The binder in this run covers a mostly helical surface of a Fis family transcriptional regulator from Nesterenkonia, where aromatic and aliphatic side chains alternate with glutamates and glutamines. None of the binders was made or assayed, and all structures and outcomes below are predictions.

Target sequence, possibly a single domain: MRWEALFADLETQLEAAQTAEFNAALAEASRLEASRVEFAERLRAHRHRELGLHVWGGQRLDVRIEAVGSDWLSGALPQHSVLVPLRSILAVEGMARAAARSEPSAARRRLGIMAPLRSLARDRAQVSVIGVHGLLAAGLIATAGRDFVDIVPVSAEGRSRADAGRAARTIPLHAVAWFRGEGPDLD

Starting minibinder, 91 residues: SAAIVRRVFDRLLEAAEEVGVVPPPATVPVDEDPYDEIVAEIRRKHARMVELEAESGPAAEDDPEYQRLMREIVDLFLRRVRILQAVLASQ

This is the structural model for those sequences.
């Protein structure tokens, strides 16, 4: 009763705040979000195909696409698995010109980069975290937070938690160009 | 319009403290749902709260589902207001 009335009142106040000019700006912002999802849909249409990805740091990766989430893709290089945040991609070579546009599903939005990162942490996969200027850290994912990862070197794995904590490196996700797996599968 | 959005945000911060919801950052996340989907989800959850109130009257506020909906709606309103603030800042 108190909370229902509060929420009804907040809705009324926000409706009053949304003028025609404001609604036009809001629609434009929503179209920009849909355009970003359209890029992910084009990438998803190339699943099991090889694309040339130009990522931060001047690197070009020839990746066979395996999965595309809301803000990431995973795939394979000849000797490594990779996980690439979509925001680090500067250009893509080899895309089909007529890739169909489709509306994103709710399940796709729920598969943000934290999902594959948490899976890698659970599986104790060894990774290299690559940034604009090269290697940022290598080891196991100890923590996959909302906007960061903690990487612990494999040499510190058998030590006390205090010693391992001092060896850990915290990397904000916005600094990551891509993750390179030492195994064949990084999904 | 900016004054209304700020006033709504201040009220939402008070509600969030009461129910234990952490406000989102000032920047809009890249993978956030489109604005219309946030509004639609608020409406669905609010309708469910009304159903629980019709079934249980004042006792509905003790229902764990009701309490979860309350926290979820506060979180969704906070995300909604952040989008509106970002649009206002771009004007």
């Amino acid at each position: 009763m108190r909370w229902e009335a509060l929420f009804a009142d907040l809705e009324t106040q926000l409706e009053a705040a949304q003028t025609a000019e404001f609604n036009a700006a809001l629609a434009e912002a929503s179209r920009l979000e849909a355009s970003r999802v359209e890029f992910a849909e084009r990438l998803r249409a190339h699943r099991h195909r090889e694309l040339g990805l130009h990522v931060w740091g001047g690197q070009r990766l020839d990746v066979r696409i395996e999965a595309v989430g809301s803000d990431w893709l995973s795939g394979a290089l000849p000797q490594h698995s990779v996980l690439v945040p979509l925001r680090s991609i500067l250009a893509v070579e080899g895309m089909a010109r007529a890739a169909a546009r489709s509306e994103p599903s709710a399940a796709r939005r729920r598969l943000g980069i934290m999902a594959p990162l948490r899976s890698l942490a659970r599986d104790r996969a060894q990774v290299s975290v690559i940034g604009v200027h090269g290697l940022l850290a290598a080891g196991l994912i100890a923590t996959a937070g909302r906007d960061f990862v903690d990487i612990v070197p494999v040499s510190a794995e058998g030590r006390s938690r205090a010693d391992a904590g001092r060896a850990a490196r915290t990397i904000p996700l916005h600094a990551v160009a891509w993750f390179r797996g030492e195994g064949p599968d990084l999904d | 319009s900016a004054a209304i959005v700020r006033r709504v945000f201040d009220r939402l911060l008070e509600a969030a403290e009461e129910v234990g919801v952490v406000p989102p950052p000032a920047t809009v996340p890249v993978d956030e749902d489109p604005y219309d989907e946030i509004v639609a989800e608020i409406r669905r959850k609010h309708a469910r709260m009304v159903e629980l109130e019709a079934e249980s009257g004042p006792a509905a506020e003790d229902d764990p589902e009701y309490q979860r909906l309350m926290r979820e709606i506060v979180d969704l309103f906070l995300r909604r207001v952040r989008i509106l603030q970002a649009v206002l800042a771009s004007q």

The starting design could not be placed reliably on the target. Mutations always refer to the binder, and each step was built on, and compared with, the best design so far.

Step 1, p.Glu32His/p.Met70Tyr/p.Val81Trp, ranked worse and was discarded. It removed an acid from helix 2 and put larger, aromatic side chains in helix 4. Neither version had a dependable binding mode, so contacts could not explain the decline.

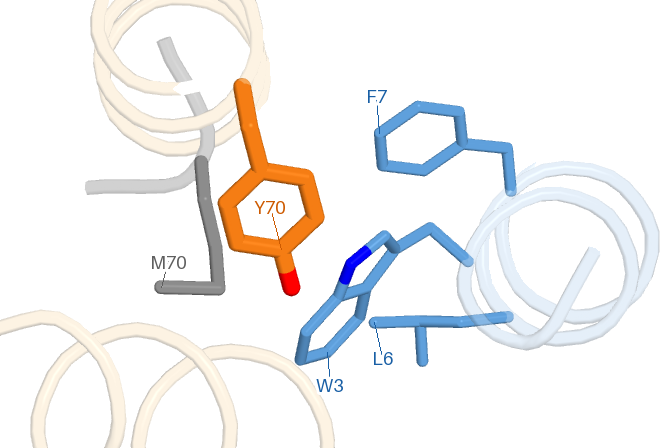
Binder p.Met70Tyr with target Trp3, Leu6 and Phe7; close-ups show the old side chain in gray, the new in orange and target residues in blue. The close-ups each come from a single predicted structure, whose polar contacts are dashed; some don't hold up in repeat predictions, and the text doesn't count them.

Step 2, p.Ala15Ile/p.Val87Ile, left predicted binding essentially unchanged and was not kept. With larger branched side chains in helices 1 and 4, the binder's placement remained uncertain.

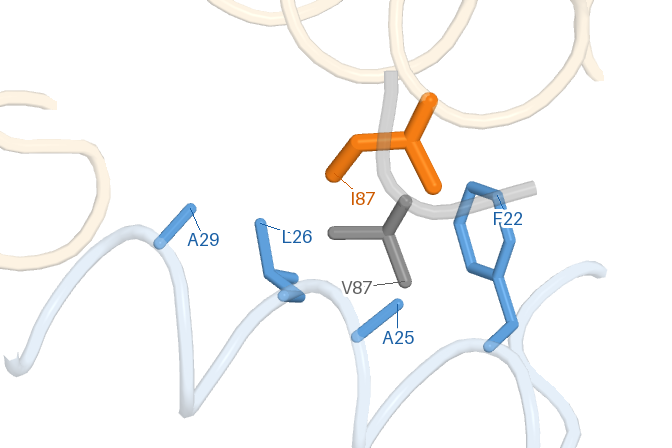
Binder p.Val87Ile with target Phe22, Ala25, Leu26 and Ala29.

In step 3, p.Ala15Leu/p.Met49Leu ranked about the same. These leucines in helices 1 and 2 produced no well-defined interface, and the starting design stayed.

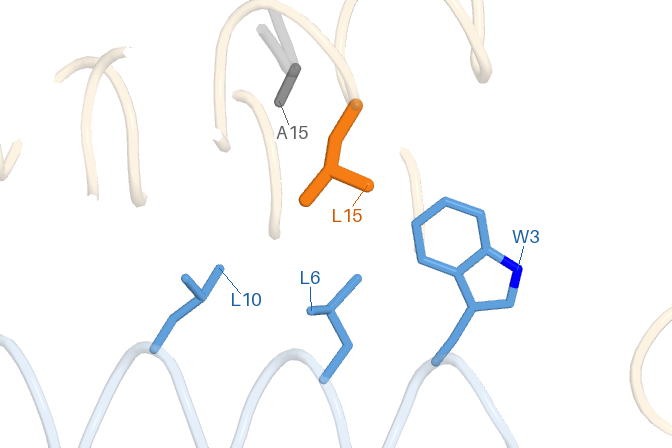
Binder p.Ala15Leu with target Trp3, Leu6 and Leu10.

Step 4, p.Ala15Leu/p.His46Asn/p.Leu84Met, ranked better and was carried forward. A defined binding mode emerged: Leu15 in helix 1 lay against target Trp3 and Leu6, Asn46 in helix 2 met target Glu4, and Met84 in helix 4 nestled among target Leu14, Ala17 and Phe22. Flexible, unbranched methionine may fit that hydrophobic patch better than leucine, although this step isolated none of the mutations.

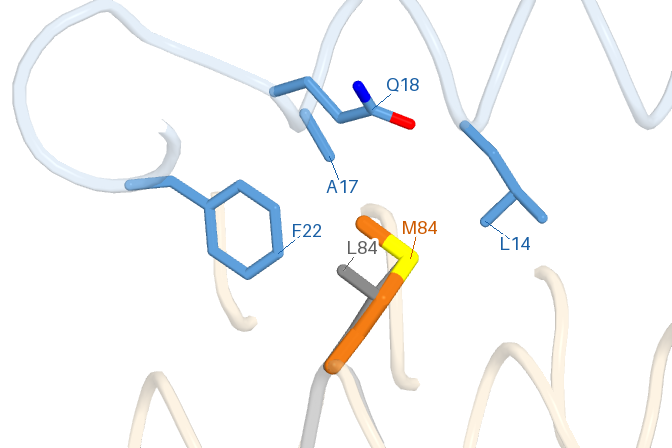
Binder p.Leu84Met with target Leu14, Ala17, Gln18 and Phe22, the old binder superimposed on the new pose.

With p.Val30Ile in step 5, the modelled interface improved, and the mutation was kept. Valine at this loop position had made no persistent contact, whereas isoleucine reached target Ala29. Binder Glu32 also gained contact with target Leu26 and Ala27, suggesting that the extra carbon helped seat this edge of the binder.

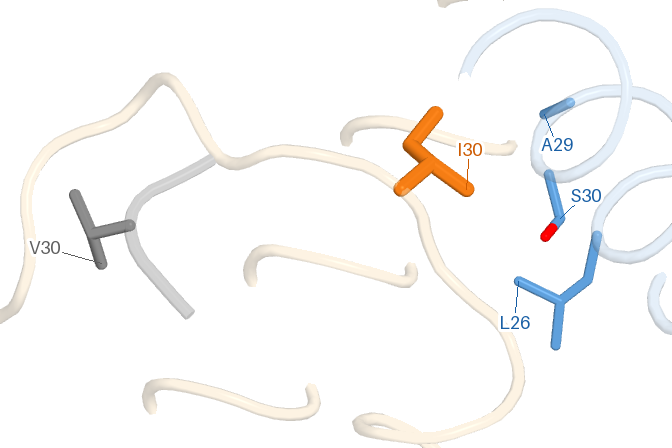
Binder p.Val30Ile with target Leu26, Ala29 and Ser30, the old binder superimposed on the new pose.

Step 6, p.Asn46His/p.Met70Phe/p.Val87Tyr, ranked far worse and was dropped. Binder Asn46 had only grazed target Glu4, Phe7 and Ala8, while in helix 4 Met70 had rested on target Trp3, and Val87 on target Phe22, Ala25 and Leu26. The variant could no longer be placed reliably. The rings may have crowded closely fitted sites, but no single one could be blamed.

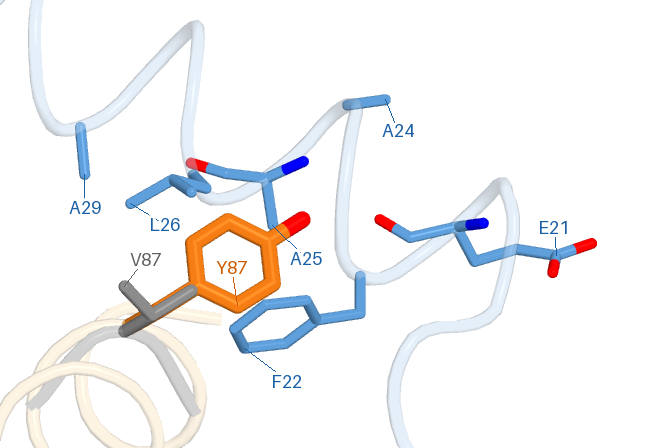
Binder p.Val87Tyr with target Glu21, Phe22, Ala24, Ala25, Leu26 and Ala29, the variant superimposed on the earlier pose.

In step 7, p.Arg7Glu/p.Met84Gly/p.Val87Lys sharply reduced predicted binding and was rejected. The binding mode again became uncertain. Arg7 in helix 1 had merely brushed target Gln13, whereas binder Met84 and Val87 had covered the hydrophobic patch around target Phe22. Removing one of those side chains and charging the other is a plausible cause, though the charge reversal at position 7 may have contributed.

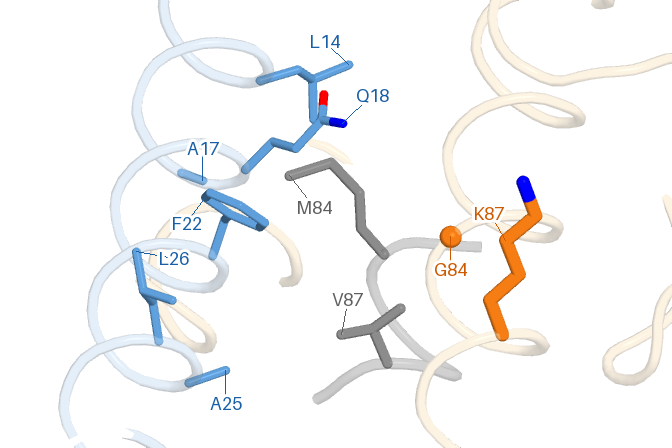
Binder p.Met84Gly/p.Val87Lys with target Leu14, Ala17, Gln18, Phe22, Ala25 and Leu26.

Step 8, p.Ile73Gln/p.Val74Ile, improved predicted binding and became the best design so far. Both helix 4 positions stayed against target Phe7, and the larger Ile74 also reached target Trp3. Elsewhere, binder Val8 gained contact with target Leu10, and target Glu4 formed hydrogen bonds with binder Tyr66 and, through its backbone, binder Asn46. Binder Glu18 lost contact with target Trp3. Fuller aliphatic cover of the aromatic pair may explain the gain, but neither mutation was tried alone.

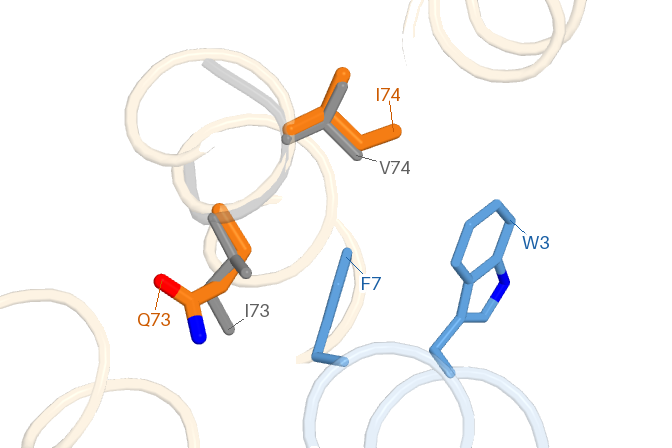
Binder p.Ile73Gln/p.Val74Ile with target Trp3 and Phe7, the old binder superimposed on the new pose.

Step 9, p.Asp75Glu, ranked worse and was set aside. Neither acid at this helix 4 position touched the target consistently. The only contact change, a new hydrogen bond from binder Ser1 to the backbone of target Ala17, did not explain the result.

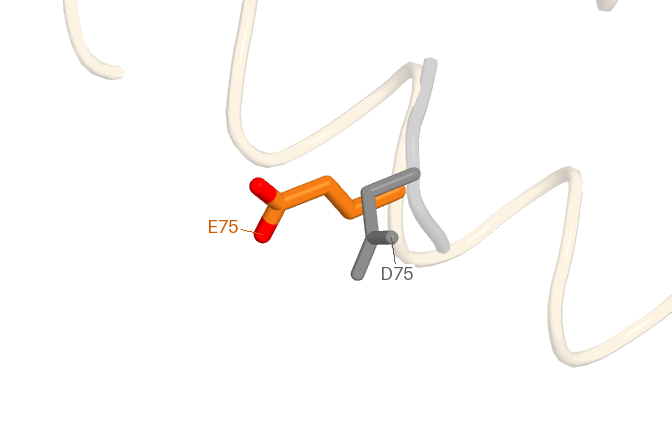
Binder p.Asp75Glu, with no target residue near enough to draw.

With p.Met70Gln/p.Met84Leu in step 10, the modelled interface deteriorated severely, so both methionines stayed. Binder Met70 had lain against target Trp3 and Phe7, and Met84 against target Leu14, Ala17 and Phe22; the variant had no trustworthy placement. A polar amide may suit the aromatic pair poorly, and branched leucine may not follow methionine's path. Either could account for the loss.

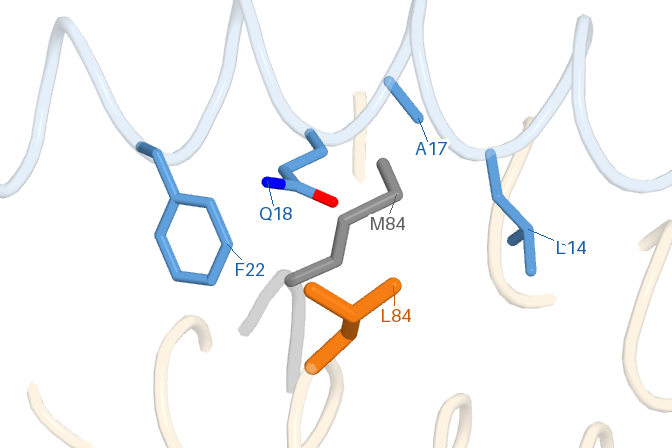
Binder p.Met84Leu with target Leu14, Ala17, Gln18 and Phe22.

Step 11, p.Glu61Gln/p.Val87Trp, ranked far worse and was discarded. In helix 3, Glu61 had skimmed target Arg2, while Gln61 lay against target Met1 and hydrogen-bonded to its backbone. Binder Trp87 kept valine's contacts with target Phe22 and Ala25 but lost Leu26. Binder Tyr35 also lost target Leu26, and binder Met84 and Leu88 lost target Phe22. This pattern suggests that the bulky indole wedged the surfaces apart, although its effect was not isolated.

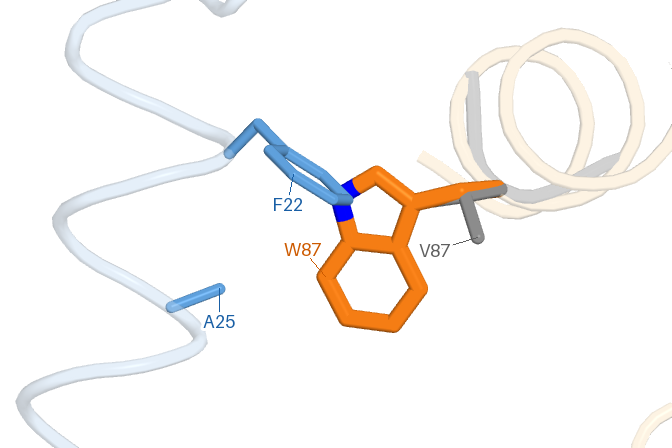
Binder p.Val87Trp with target Phe22 and Ala25, the old binder superimposed on the new pose.

In step 12, p.Tyr35Leu reduced predicted binding and was not kept. The helix 2 tyrosine had hydrogen-bonded to target Gln18 and pressed against target Gln18, Phe22 and Leu26. Leucine, shorter and lacking a hydroxyl, made only glancing contact with them. A new contact between binder Met84 and target Gln18 apparently did not compensate.

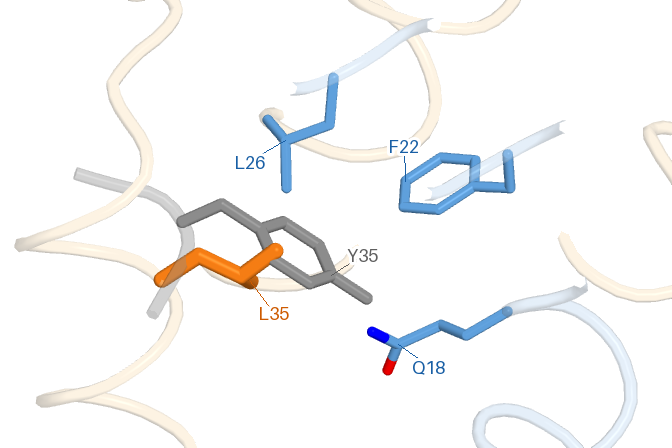
Binder p.Tyr35Leu with target Gln18, Phe22 and Leu26.

Step 13, p.Asp31Glu/p.Met84Leu, ranked far worse and was rejected. The variant lacked a dependable binding mode. Binder Asp31, in a loop, had made no lasting contact, whereas Met84 had bridged target Leu14, Ala17 and Phe22. Every replacement of Met84 had accompanied a large decline, which implicates this position, though other mutations were always present.

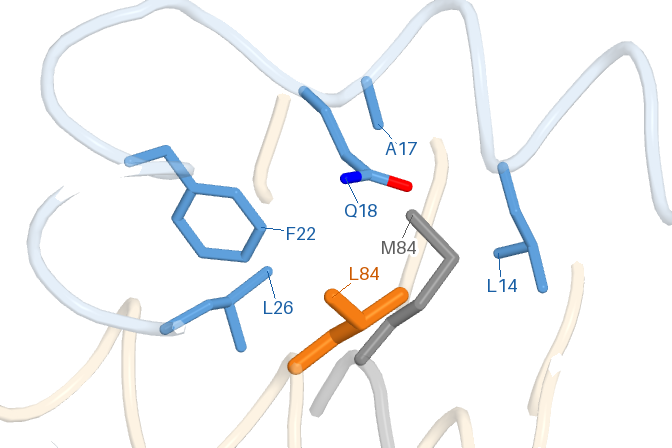
Binder p.Met84Leu with target Leu14, Ala17, Gln18, Phe22 and Leu26.

The mutations of step 14, p.Leu12Val/p.Arg80Leu, were expected to hurt binding and were dropped. Shortening Leu12 in helix 1 left only marginal contact with target Leu10. Arg80 in helix 4 had formed a salt bridge with target Glu11, hydrogen-bonded to target Gln18 and lain along target Leu14; leucine just grazed Leu14. Binder Ile4 gained target Ala16, but binder Tyr35 and Met84 lost packing against target Gln18 and Ala17, respectively. Looser packing and lost polar pairing may both have mattered.

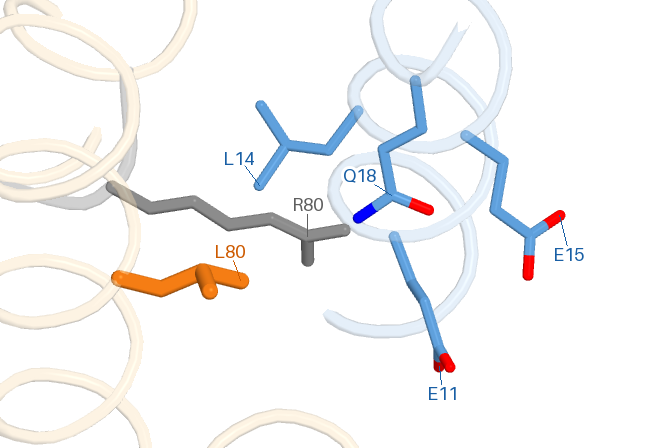
Binder p.Arg80Leu with target Glu11, Leu14, Glu15 and Gln18.

Step 15, p.Pro34Val/p.Asp75Glu, ranked better and was carried forward. Neither position held a consistent target contact before or after, so contacts did not explain the gain. Because p.Asp75Glu alone had ranked worse on the same design, the difference pointed to p.Pro34Val, at least alongside Glu75. Replacing proline in helix 2 may have relaxed the backbone beside binder Tyr35.

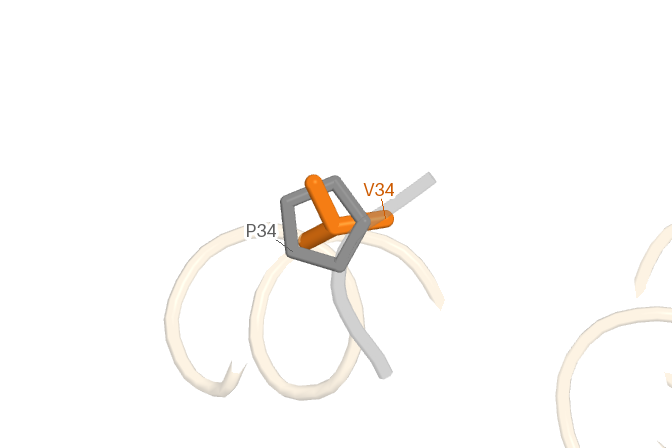
Binder p.Pro34Val, with no target residue near enough to draw.

In step 16, p.Glu61Val/p.Gln73Val left predicted binding about unchanged and was not adopted. Binder Glu61, which by then touched target Met1 and hydrogen-bonded to its backbone, gave way to a valine with no stable contact. Binder Val73 met target Phe7 as glutamine had. Both positions appeared tolerant, unless opposing effects cancelled.

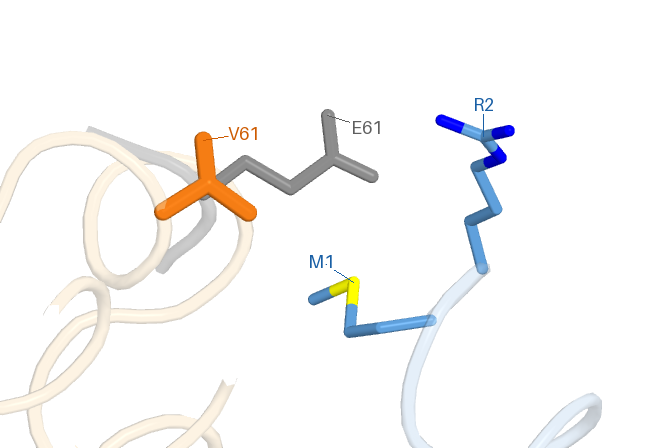
Binder p.Glu61Val with target Met1 and Arg2.

The best design overall came from step 15 and carried p.Ala15Leu/p.Val30Ile/p.Pro34Val/p.His46Asn/p.Ile73Gln/p.Val74Ile/p.Asp75Glu/p.Leu84Met. It ranked far better than the start, and its interface was predicted with confidence.

Final sequence: SAAIVRRVFDRLLELAEEVGVVPPPATVPIDEDVYDEIVAEIRRKNARMVELEAESGPAAEDDPEYQRLMREQIELFLRRVRIMQAVLASQ

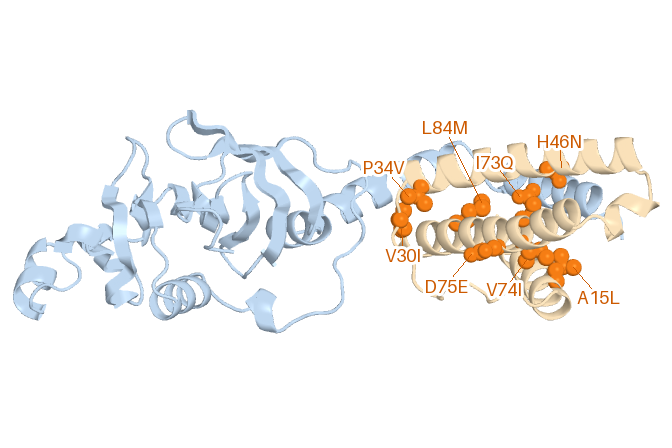
The final complex, with the target in pale blue, the binder in pale orange and side chains that differ from the start as orange spheres.

Overall, the predictions favored a closely fitted hydrophobic stripe along binder helix 4, supported by helices 1 and 2. Around target Trp3 and Phe7, they favored nonpolar, nonaromatic side chains such as binder Leu15, Met70 and Ile74. Binder Val8, Leu12, Phe77 and Val81 covered the middle, around target Leu10 and Leu14. Near target Phe22, the preferred binder combination was a flexible methionine at 84, a compact hydrophobic residue at 87 and a tyrosine at 35, with isoleucine at 30 extending the interface to target Ala29.

Beside this stripe, the favored design paired binder Arg80 with target Glu11 and Gln18, binder Tyr66 with target Glu4, and binder Arg43 with target Glu11 and Glu15, although positions 43 and 66 were never varied. Binder positions 61 and 73 seemed more permissive. The predictions argued against trading Tyr35 for leucine and, on the evidence of combined mutations only, against large rings or a positive charge at 87, replacing Met70 or Met84, and shortening Leu12 or Arg80.